# Fitting a helical minibinder to a Streptomyces response regulator

The chemical problem at this site was how to cover a small hydrophobic patch surrounded by polar and charged groups, which need new partners when they lose contact with water. The target was a response regulator transcription factor from Streptomyces, possibly a single domain of it. All structures and binding effects described here were computed, and none was measured.

Target sequence: MTAPARPGGQLSDLETQVLRLSATGMTIAAIARALGSTPTAVQDARHRLMAKLGALNMTHAVHIGHGVGLLWRDCQGDRASYLRHLHRGEPTHVACRAANARHTAEQRAGLLA

Starting binder, 85 residues: SLKKKIMKILLKIYLKKAKKMSLEEMFEFAAFILSLYGSDINKEQMEDLMEVYEALKDSENPEKAKKEFLKFSKSNIKYSIKKLD

The predicted pose of the binder on its target:
Amino acid sequence: MTAPARPGGQLSDLETQVLRLSATGMTIAAIARALGSTPTAVQDARHRLMAKLGALNMTHAVHIGHGVGLLWRDCQGDRASYLRHLHRGEPTHVACRAANARHTAEQRAGLLA
Amino acid sequence: SLKKKIMKILLKIYLKKAKKMSLEEMFEFAAFILSLYGSDINKEQMEDLMEVYEALKDSENPEKAKKEFLKFSKSNIKYSIKKLD
């Protein structure tokens, strides 16, 4: 799934992290501690991501992220996520690239064995 | 609008007086500003204010906590004012 069209473009890395952590039920202060950031920076990221998603509040933003944003949050750090990124022409990430590299190495070892 | 103007005036007063307020007094003043006009946005902003206050009130560094709360509450109230448009 590609990100829906919206003013201001795609979510930043911070905005994505804040959305994902909010979806687990963490408070602003807990998110700030987890990210090595401040409550103000987290709040500002929440406001920006809400605007980008067209969300009325953070509960609505998490719902959008969950319902549509399982398509939106498309990296589980696994090979399937890596392939999905390639299909969509999106950046790949350290964890999903590593998972793909492990899979490739395992396939090559199996073929040679 | 008149609501926006009133909130802006109160925010200026809050920011000017905050240096001499305790963290609890800062929370109560900020909460008062957010409570003036009952909207769904102000309700969510109030919940966020309460959560951050609770996290900071027992901080090991009270002066840092006040500084962080001031920055948070300023941004929090400014968002509320913006959404009144």

Binder helices 3 and 4 lay across target I28 and P39 and their polar surroundings. Each mutant was made from the best binder so far, the incumbent, and compared with it.

## E51→D

E51→D seemed to enhance predicted affinity and was carried forward. On binder helix 3, glutamate had simply rested against target T27. The shorter aspartate kept that contact and hydrogen-bonded to T27 and the backbone of target I28 and A29, probably because its carboxylate sat at a better distance. Binder E44 also gained hydrogen bonds to target T59.

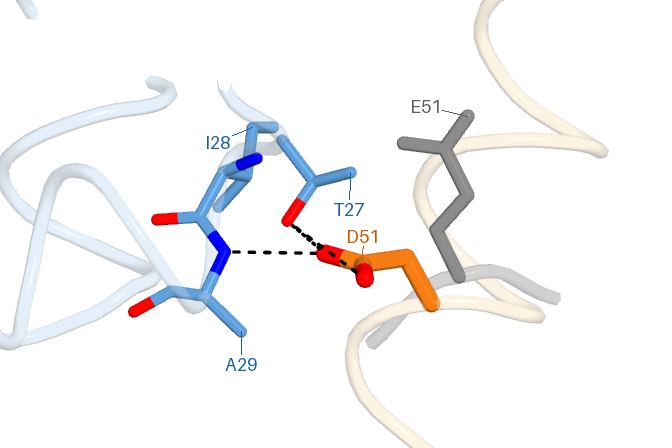
E51→D, with the old side chain in gray, the new one in orange, and target T27, I28 and A29 in blue. Dashes in these pictures mark polar contacts in a single prediction; some don't hold up in repeat predictions, and the text doesn't count them.

## F72→Q

When F72→Q was introduced into the incumbent, predicted binding declined sharply. The helix 4 phenylalanine had covered target I28, P39 and Q43, while its backbone hydrogen-bonded to T40 and Q43. The mutant could not be placed reliably, suggesting that a polar amide was a poor substitute for the ring's broad nonpolar face.

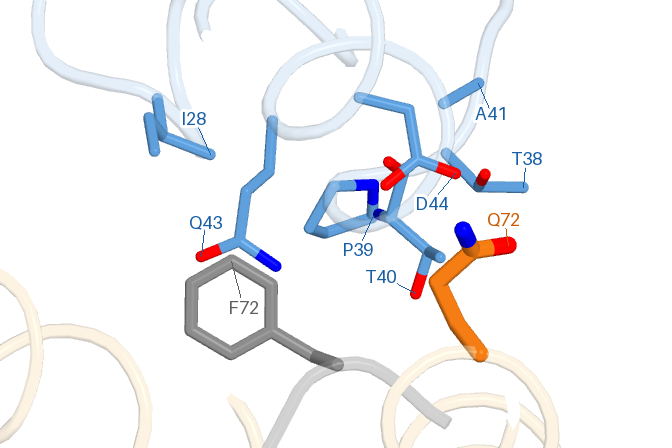
F72→Q overlaid on the earlier pose, near target I28, P39, T40 and Q43.

## L2→I

As for L2→I, modelled binding stayed about where it was, and the incumbent remained. Neither side chain at this helix 1 position made lasting contact with the target.

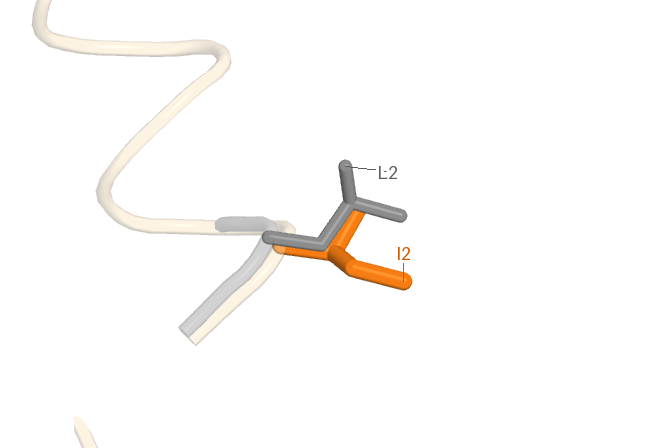
L2→I, with no target residue close enough to show.

## D48→E

Owing to D48→E, the complex was predicted to weaken greatly. On helix 3, aspartate had leaned on target I28 and formed a salt bridge with target R46. Glutamate kept the charge but gave no dependable binding mode, so side-chain length apparently mattered too.

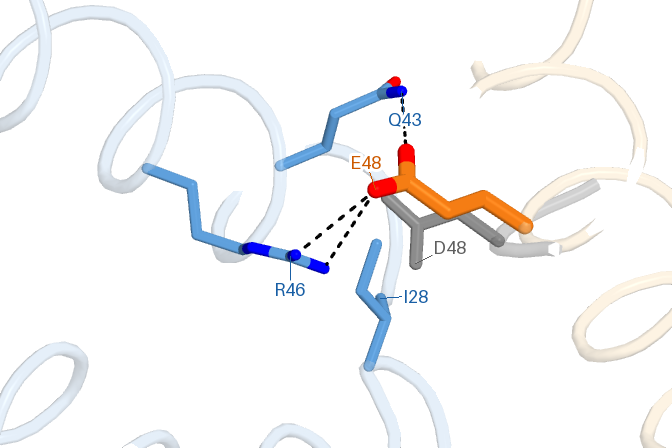
D48→E beside target I28, Q43 and R46.

## D51→F

D51→F seemed to diminish computed affinity severely, leaving the binder's placement uncertain. A phenyl ring cannot accept the hydrogen bonds that aspartate had made with target T27, I28 and A29, and it may also have crowded that backbone.

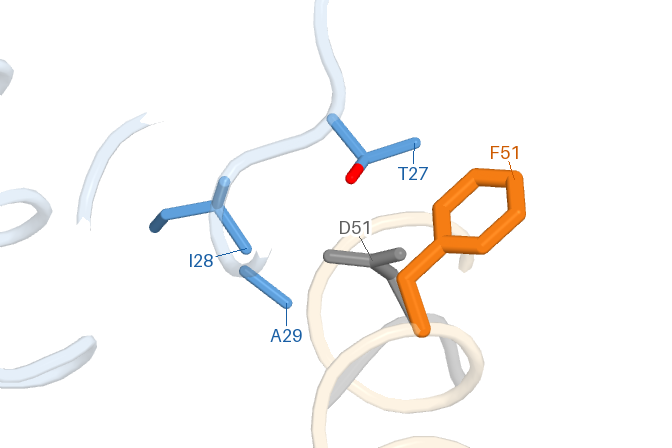
D51→F beside target T27, I28 and A29.

## D51→M, N76→A and Y79→H

When D51→M, N76→A and Y79→H entered together, predicted binding fell steeply. Binder D51 had hydrogen-bonded around target T27, while on helix 4, N76 had bonded to target Q43 and Y79 had lain against target H47 and M50. No convincing complex emerged. Losing the aspartate was a plausible cause, but the three effects could not be separated.

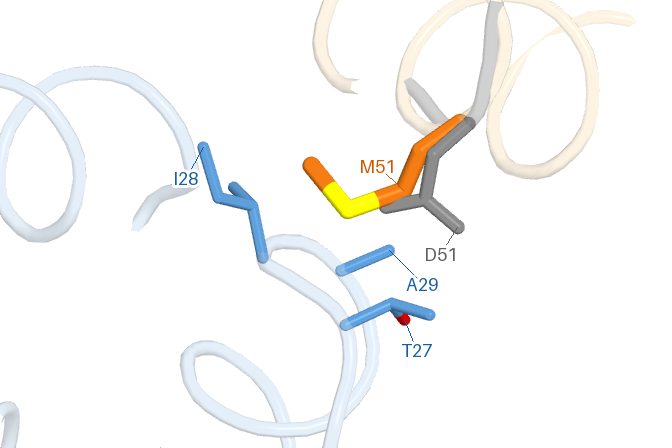
D51→M overlaid on the earlier pose, near target T27, I28 and A29.

## V52→A

With V52→A, modelled binding got much worse. The helix 3 valine had nestled against target I28 and P39, the patch also covered by binder F72. The mutant had no trustworthy pose, perhaps because alanine left a gap in this hydrophobic cluster.

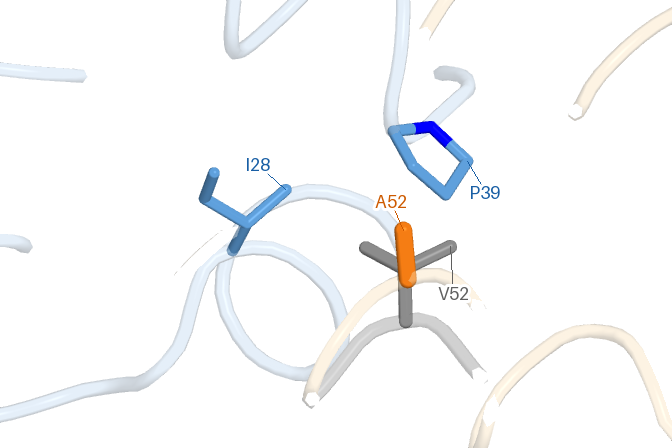
V52→A beside target I28 and P39.

## E44→Q

Owing to E44→Q, the predicted complex weakened. The helix 3 glutamate had touched target N57 and M58, hydrogen-bonding to the M58 and T59 backbone and the T59 side chain. Glutamine only grazed target R46, and binder Y79 lost contact with target M50. A neutral amide was probably a weaker partner for those backbone NH groups.

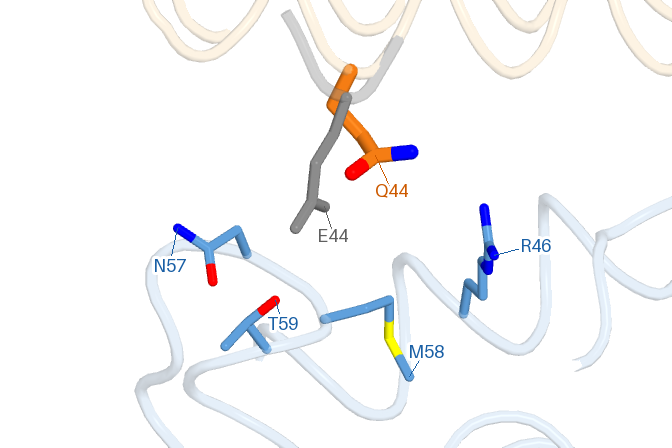
E44→Q with target R46, N57, M58 and T59.

## Q45→E

Q45→E seemed to leave predicted affinity intact and was not kept. This helix 3 glutamine had hydrogen-bonded to target H47 in the starting design, but only brushed Q43 and H47 in the incumbent, so there was apparently little to lose. Glutamate found no regular partner, although binder E68 gained contact with target T38.

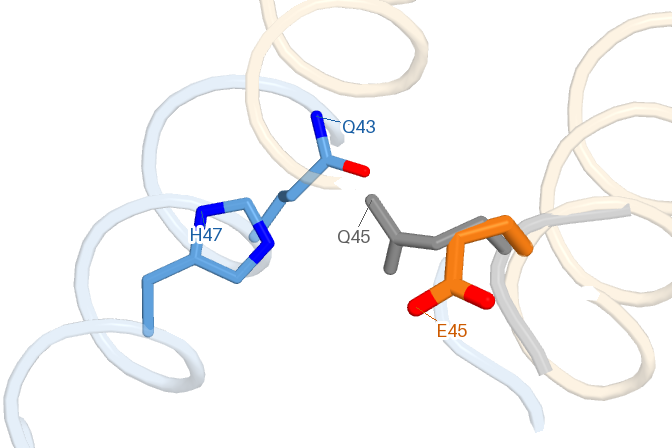
Q45→E near target Q43 and H47.

## D48→K

When D48→K was introduced, computed binding dropped drastically, and no reliable arrangement was found. Lysine replaced the salt-bridge partner of target R46 with a longer, positive side chain. Repulsion was likely, though the glutamate mutant suggested that extra length alone could do harm.

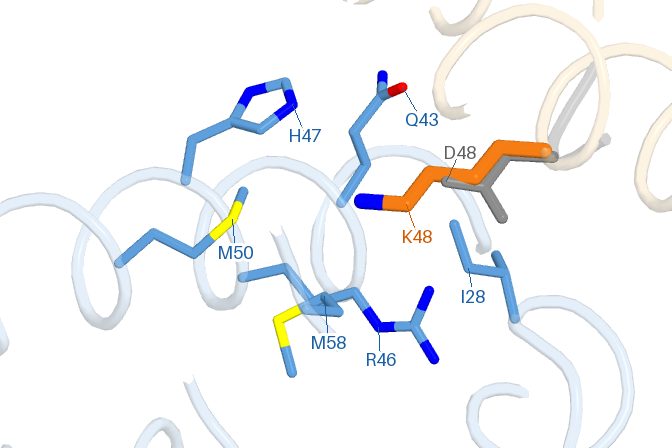
D48→K overlaid on the earlier pose, near target I28, Q43, R46 and H47.

## D40→N, E44→F and K71→L

When it came to D40→N, E44→F and K71→L, predicted binding got worse. Binder loop residue 40 lost its faint contact with target N57. F44 merely skimmed N57 without glutamate's hydrogen bonds, and L71 on helix 4 scarcely reached target T40, where lysine had rested. The result fitted a need for carboxylate at binder position 44, without isolating it.

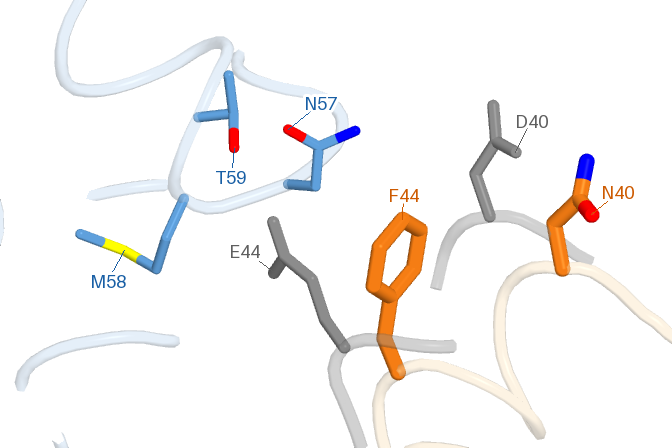
E44→F and D40→N near target N57, M58 and T59.

## L2→I, N42→F and K64→E

Owing to L2→I, N42→F and K64→E together, the modelled complex strengthened greatly, and this mutant became the incumbent. The positions lay in helix 1, a loop and helix 4, respectively, and none engaged the target consistently before or after. Binder E68 gained contact with target T38, while binder E44 lost its packing against target M58 and its hydrogen bonds to T59.

These contacts did not explain so large a gain. L2→I alone had been neutral, which pointed toward the other mutations or the combination.

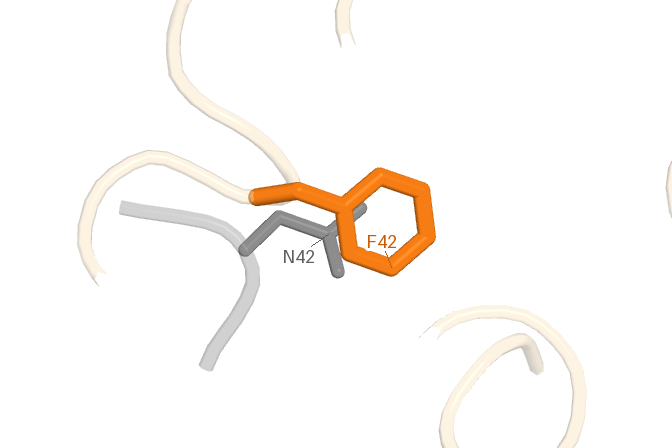
N42→F, with no target residue within drawing range.

## E44→K, E68→P and K71→R

E44→K, E68→P and K71→R seemed to cut predicted affinity heavily, leaving no credible pose. Binder E44 had bonded to the target M58 backbone, E68 had touched target T38 and P39 and hydrogen-bonded to T40, and binder K71 had also met T40. Charge reversal or a proline distorting helix 4 could each have been responsible, and arginine's share was unknown.

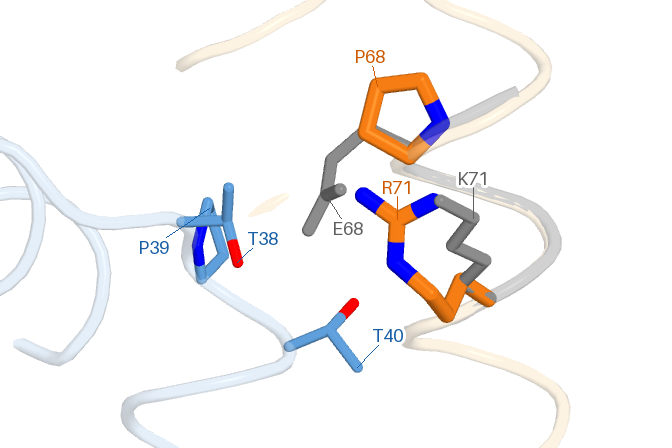
E68→P and K71→R overlaid on the earlier pose, near target T38, P39 and T40.

## Y79→F

When Y79→F was introduced, predicted binding improved, giving a new incumbent. Tyrosine had contacted target H47, whereas phenylalanine lay against both H47 and M50. Removing the hydroxyl may have suited the nonpolar methionine, although tyrosine had also reached it in an earlier incumbent.

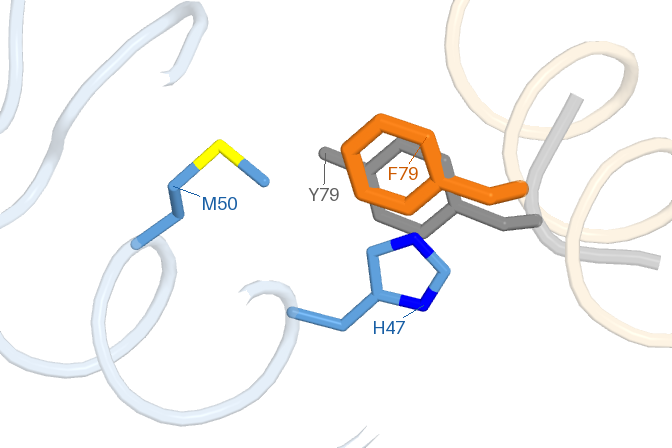
Y79→F beside target H47 and M50.

## D51→W, E68→G and F72→V

With D51→W, E68→G and F72→V, computed binding got far worse, and the binder's position became uncertain. The mutations removed the carboxylates facing target T27 and T40 and shrank the side chain covering target I28 and P39. Any of these losses could have contributed.

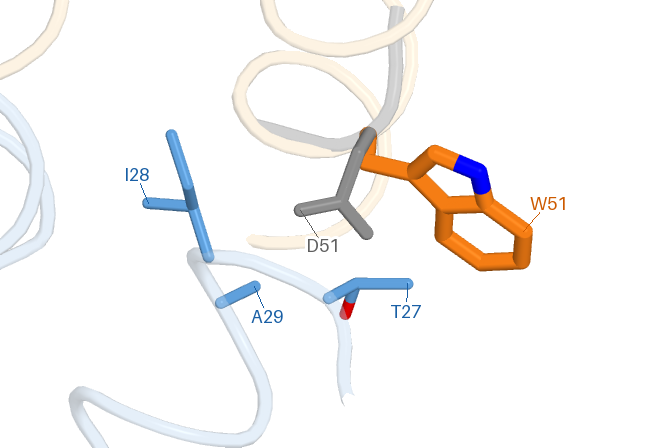
D51→W overlaid on the earlier pose, near target T27, I28 and A29.

## I41→V

After I41→V, the predicted complex stayed about as strong as before, and isoleucine was retained. Neither residue at this binder loop position had a persistent target partner.

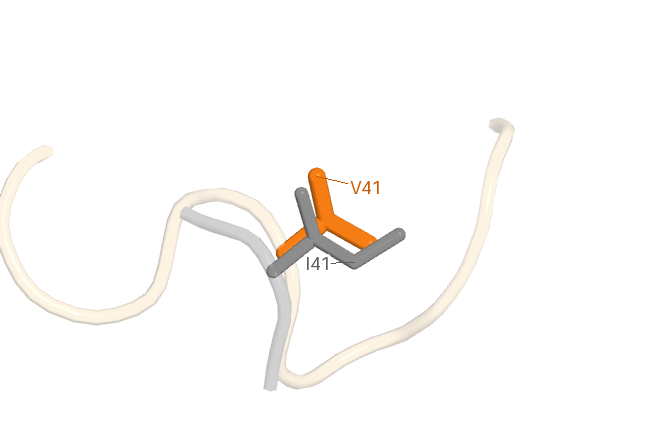
I41→V, with no target residue near enough to draw.

## G38→D

G38→D seemed to leave modelled affinity essentially unchanged, so the incumbent stood. The added charge sat in a binder loop and, like glycine, made no sustained contact with the target.

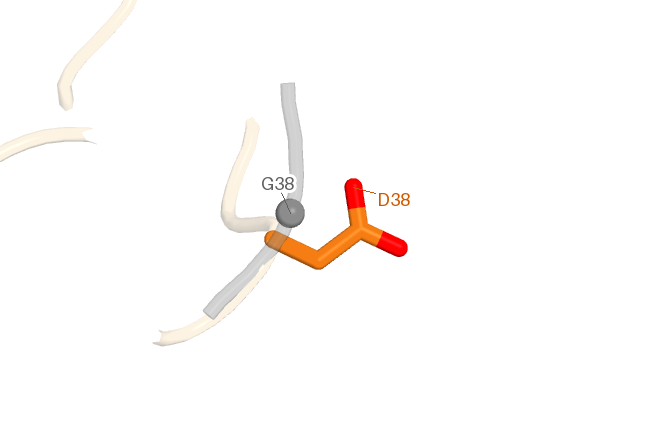
G38→D, with no target residue close enough to appear.

## What this target wanted from a binder

The best design carried L2→I, N42→F, E51→D, K64→E and Y79→F. It had a confidently modelled interface and was predicted to bind far better than the starting binder.

Final sequence: SIKKKIMKILLKIYLKKAKKMSLEEMFEFAAFILSLYGSDIFKEQMEDLMDVYEALKDSENPEEAKKEFLKFSKSNIKFSIKKLD

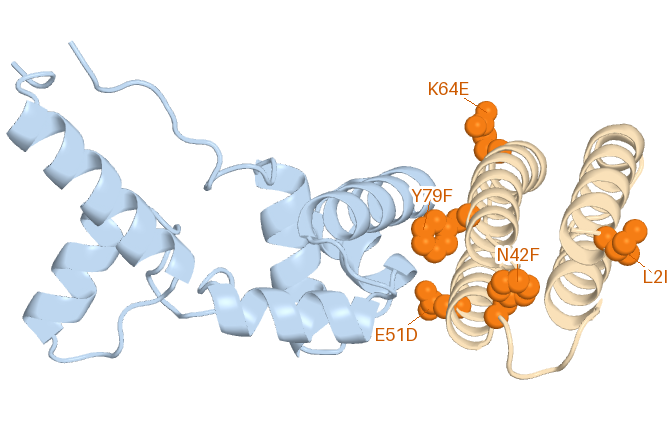
The final complex, with the target in pale blue, the binder in pale orange, and side chains that differ from the start as orange spheres.

The predictions favored a hydrophobic center, with binder V52 and aromatic F72 covering target I28 and P39, and a further phenyl ring at binder position 79 against target H47 and M50. Around these they favored well-placed carboxylates: a short aspartate at 48 for target R46, another at 51 for target T27 and the adjacent backbone, and glutamate at 44 for the target M58 backbone. Binder E68 and K71 met target T40, and binder S75 and N76 hydrogen-bonded to target Q43, though none of these four was tested alone.

The predictions argued against lengthening D48, reversing its charge, neutralizing E44, putting bulky nonpolar residues at 51, shrinking V52 or making F72 polar. Positions outside the interface were neutral when changed singly, yet one combination gave a large computed gain, so they were worth exploring with the central contacts left in place.